Engineer: The target is a DUF1330 domain-containing protein from a Gammaproteobacteria bacterium: MSAYLIMDITAHDQERYKLGNHLDVVPAIAARYRGRFRVRGGNMEVLEGSWRPQRLVMIEFPGMKDLLAFYHSEEYRPFRDIRQRSAESRILAVESLADS

The starting design is an 81-residue minibinder: MSAKEEFEARALALLVELAKIVPKVEDLQEAAEKILRRSGGSKEEFEKVKAKFRDIYKALYKVQKKLVDTFKEIAEELEKL

How does it sit?

Analyst: Two binder helices cover target Leu19, Val25, Pro78, Phe79 and Ile82, with salt bridges to target Arg16, Asp24 and Arg85. All structures and outcomes here are computed predictions, not measurements.

Engineer: The first round is Q64R. Binder Gln64, in helix 2, touches target His22 and hydrogen-bonds to target Leu19's backbone.

Analyst: Predicted affinity falls sharply, and no reliable pose emerges. Arginine probably cannot reproduce the shorter amide's fit against that backbone.

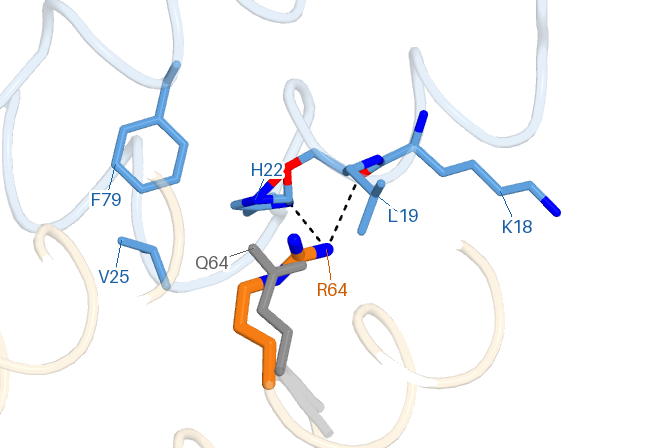
Q64R, with the old side chain gray, the new orange, and target residues including Leu19 and His22 blue. Each close-up shows one of several predicted models, with close polar atoms joined by dashes; the text follows the consensus of the predictions, so the two can differ.

Engineer: What about A19I? Binder Ala19, in helix 1, rests against target Pro78 and Phe79.

Analyst: It outperforms the start in silico and becomes the working design. Isoleucine additionally reaches target Leu19 and Ile82, which may help in this context, although some neighbouring contacts disappear.

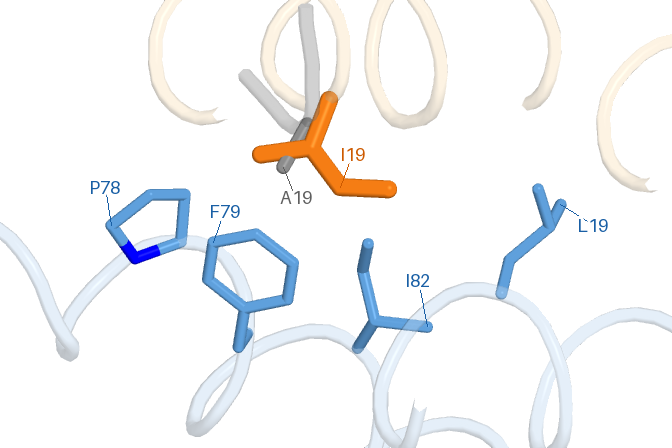
A19I beside target Leu19, Pro78, Phe79 and Ile82.

Engineer: E26A? Binder Glu26 lies against target Arg16 and Arg85, forming salt bridges with both.

Analyst: Predicted affinity is much lower. Alanine hardly reaches either arginine. Packing and charge pairing vanish together, so either loss could matter.

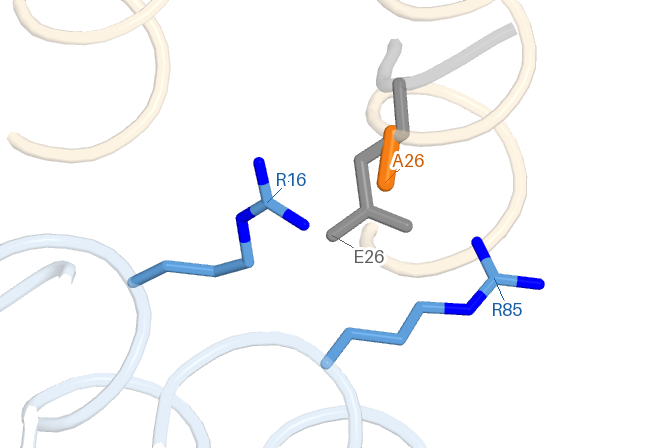
E26A beside target Arg16 and Arg85.

Engineer: L60Y changes a binder leucine touching target Leu19.

Analyst: It is predicted to weaken binding. Tyrosine keeps that contact, but binder Gln64 loses its hydrogen bond, possibly outweighing a new salt bridge from binder Lys65 to target Asp24.

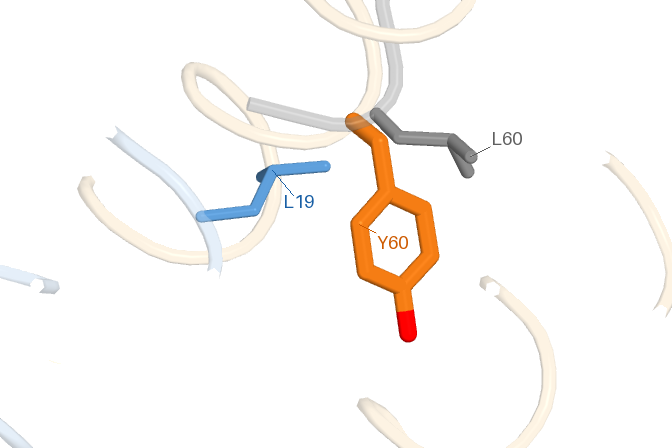
L60Y beside target Leu19.

Engineer: I19W with K20L? Binder Ile19 contacts target Leu19, Pro78, Phe79 and Ile82, while binder Lys20 touches that proline.

Analyst: The pair underperforms badly in silico, with no dependable placement on the target. Tryptophan may be too bulky, but neither edit is isolated.

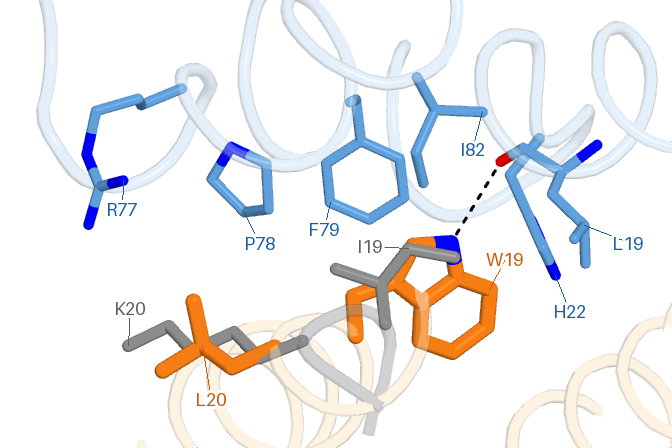
I19W and K20L near target Leu19, Pro78 and Phe79.

Engineer: L18F with E26M? Binder Leu18 has no consistent target contact, and Glu26 pairs with target Arg16 and Arg85.

Analyst: Predicted affinity rises, and both edits join the working design. Methionine lies along both arginines, binder Asp27 pairs with target Arg85, and the phenylalanine makes no lasting contact. Given alanine's result, reach may matter more than charge at position 26, though either edit could contribute.

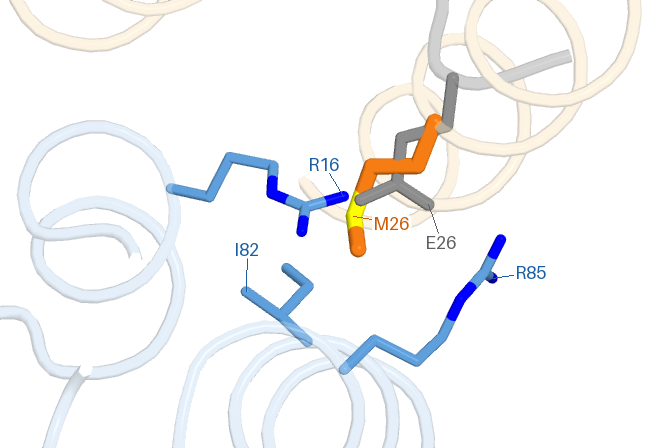
E26M beside target Arg16, Ile82 and Arg85.

Engineer: V22F with P23Y? Binder Val22 touches target Leu19 and Ile82; binder Pro23 touches target Asp81 and Ile82.

Analyst: Predicted affinity falls steeply. Phenylalanine adds target Arg16, while tyrosine trades target Ile82 for Arg85. Adjacent aromatic rings may crowd this patch.

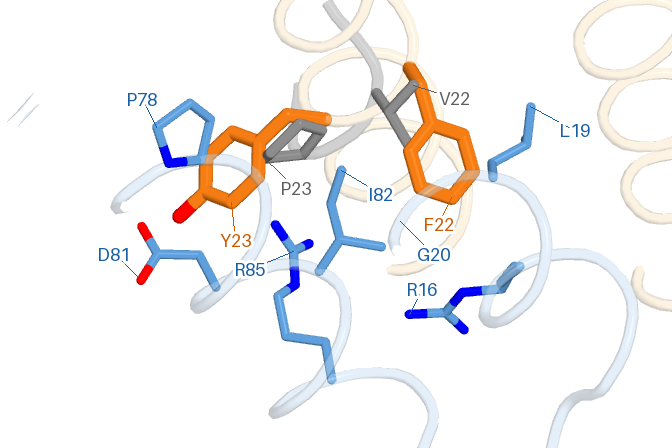
V22F and P23Y near target Arg16, Leu19, Asp81, Ile82 and Arg85.

Engineer: A9E? Binder Ala9 only grazes target Arg32.

Analyst: Predicted affinity is essentially unchanged, so alanine stays. Glutamate finds no stable partner, suggesting that a nearby opposite charge is not enough.

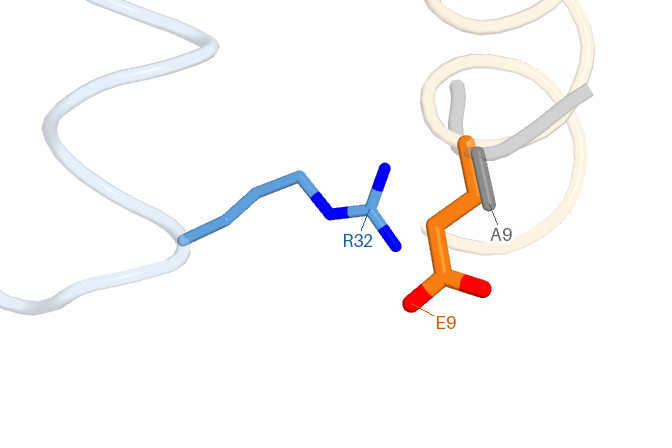
A9E near target Arg32.

Engineer: I19T with L60F? Both old residues touch target Leu19, and the isoleucine also meets target Pro78, Phe79 and Ile82.

Analyst: The pair roughly matches the working design in silico and is not kept. Threonine retains only target Phe79, phenylalanine holds target Leu19, and binder Tyr61 and Gln64 gain target Leu23. Gains and losses may cancel.

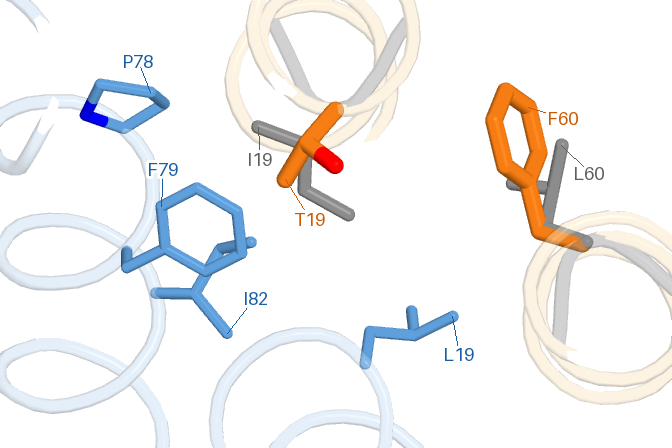
I19T and L60F near target Leu19, Pro78, Phe79 and Ile82.

Engineer: And I19L alone, replacing that isoleucine on the same hydrophobic patch?

Analyst: It is predicted to weaken binding greatly. The new leucine keeps target Leu19, Pro78 and Phe79 but misses Ile82. Its different branching may fit poorly; the contacts alone don't explain so large a drop.

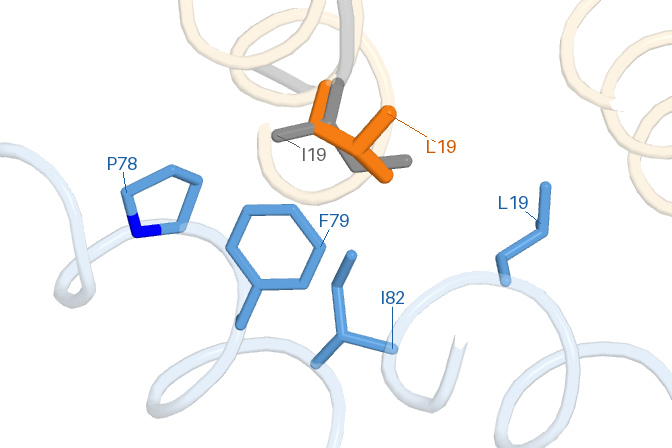
I19L beside target Leu19, Pro78, Phe79 and Ile82.

Engineer: I19G with P23V? Binder Ile19 still covers that patch, and Pro23 meets target Asp81 and Ile82.

Analyst: Predicted affinity is higher, so both enter the working design. Glycine scarcely touches the patch, while valine keeps proline's partners and adds target Pro78. Replacing proline may regularise helix 1, and glycine may let it settle differently, but their effects cannot be separated.

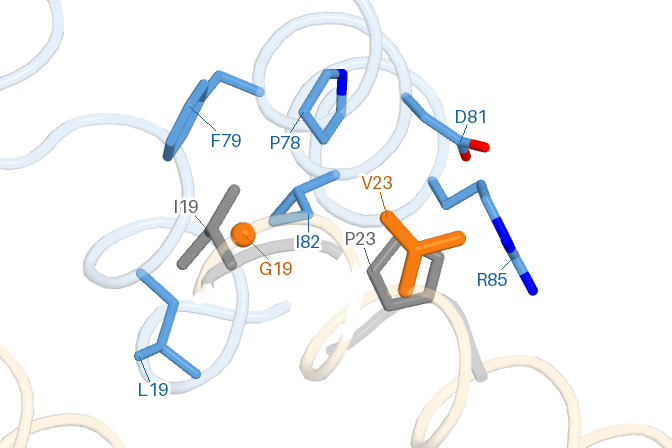
I19G and P23V near target Pro78, Phe79, Asp81 and Ile82.

Engineer: F18R? Binder Phe18 merely brushes target Leu19.

Analyst: In silico, it underperforms by a wide margin. Arginine reaches target Leu23, but binder Leu12 loses target Ile29, and binder Arg54 and Tyr57 lose target Glu15. These scattered losses suggest that a hydrophobic residue here supports the helices' arrangement.

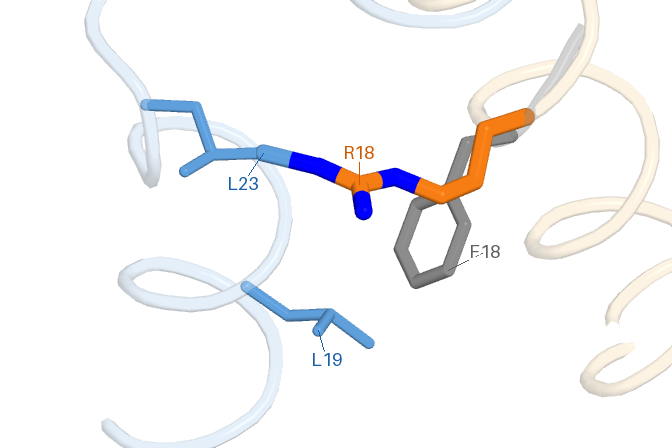
F18R near target Leu19 and Leu23.

Engineer: L15V shortens a binder leucine resting on target Val25.

Analyst: Predicted affinity holds about level, and leucine stays. Valine maintains the contact, so the extra length seems dispensable.

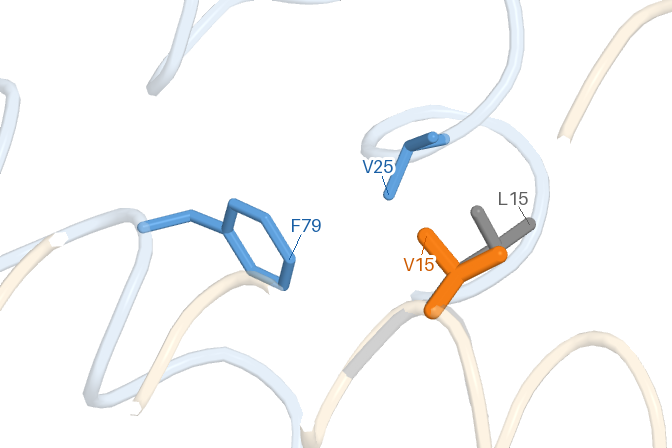
L15V near target Val25 and Phe79.

Engineer: L12I? Binder Leu12 sits against target Ala28, Ile29 and Arg32.

Analyst: There is no clear change in predicted affinity, and the edit is dropped. Isoleucine loses only target Ile29, apparently at little cost.

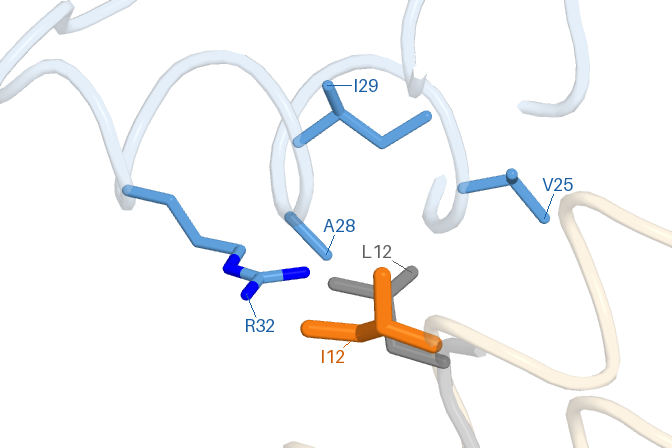
L12I near target Ala28, Ile29 and Arg32.

Engineer: V23R with Y61F? Binder Val23 touches target Pro78, Asp81 and Ile82; binder Tyr61 touches target Lys18 and Leu19.

Analyst: Predicted affinity is lower. Arginine forms a salt bridge with target Asp81, but loses target Ile82 and approaches the positive target Arg77. Phenylalanine keeps tyrosine's contacts, making arginine the likelier, though unproven, cause.

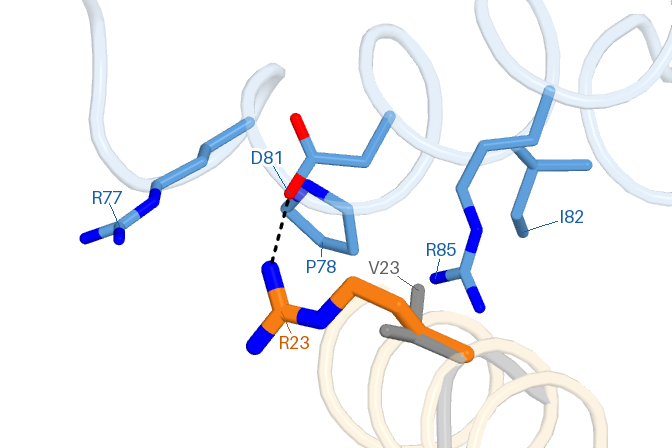
V23R near target Arg77, Pro78, Asp81 and Ile82.

Engineer: Y61L replaces that same tyrosine against target Lys18 and Leu19. What happens?

Analyst: Predicted affinity stays about the same, and tyrosine remains. Leucine keeps both partners and picks up target Glu15 as binder Tyr57 loses it. The ring appears optional.

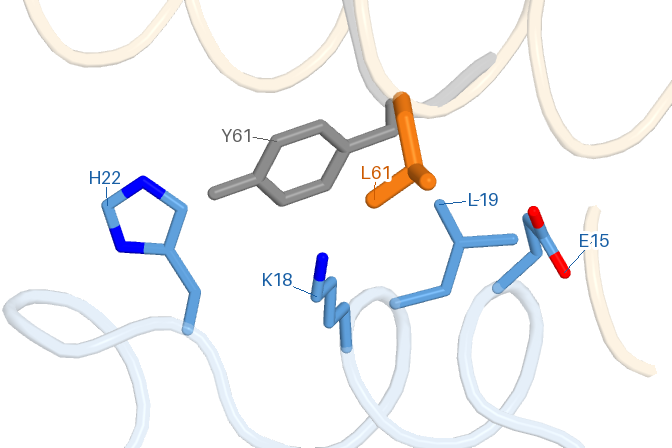
Y61L beside target Glu15, Lys18 and Leu19.

Engineer: Which design is best overall?

Analyst: The working design from round eleven, carrying L18F, A19G, P23V and E26M relative to the start: MSAKEEFEARALALLVEFGKIVVKVMDLQEAAEKILRRSGGSKEEFEKVKAKFRDIYKALYKVQKKLVDTFKEIAEELEKL

Its predicted affinity is far higher than the starting design's, and its interface is modelled with confidence.

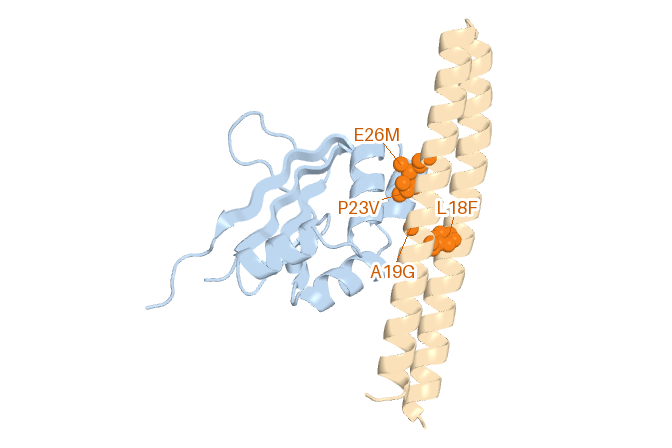
The final complex, with the target pale blue, the binder pale orange, and side chains that differ from the start as orange spheres.

Engineer: What does this target want from a binder?

Analyst: The predictions favor close hydrophobic packing around target Leu19, Pro78 and Ile82. On binder helix 1, that means compact valines at 22 and 23, and a long side chain at 26 against target Arg16 and Arg85, with binder Asp27 and Glu30 pairing with the latter. Binder position 19 seems to depend on context: isoleucine does well alongside Pro23, and glycine alongside Val23. Hydrophobic binder Phe18 probably provides indirect support.

On helix 2, they favor binder Gln64 for its hydrogen bond to the target backbone, with Tyr57, Leu60 and Tyr61 surrounding target Leu19. Binder positions 12, 15 and 61 tolerate the hydrophobic replacements tried.

They disfavor arginine at binder positions 18 and 64, alanine at 26, leucine at 19 and tyrosine at 60. Aromatics at 19, 22 and 23, and arginine at 23, also look unfavorable, though that evidence comes only from paired edits.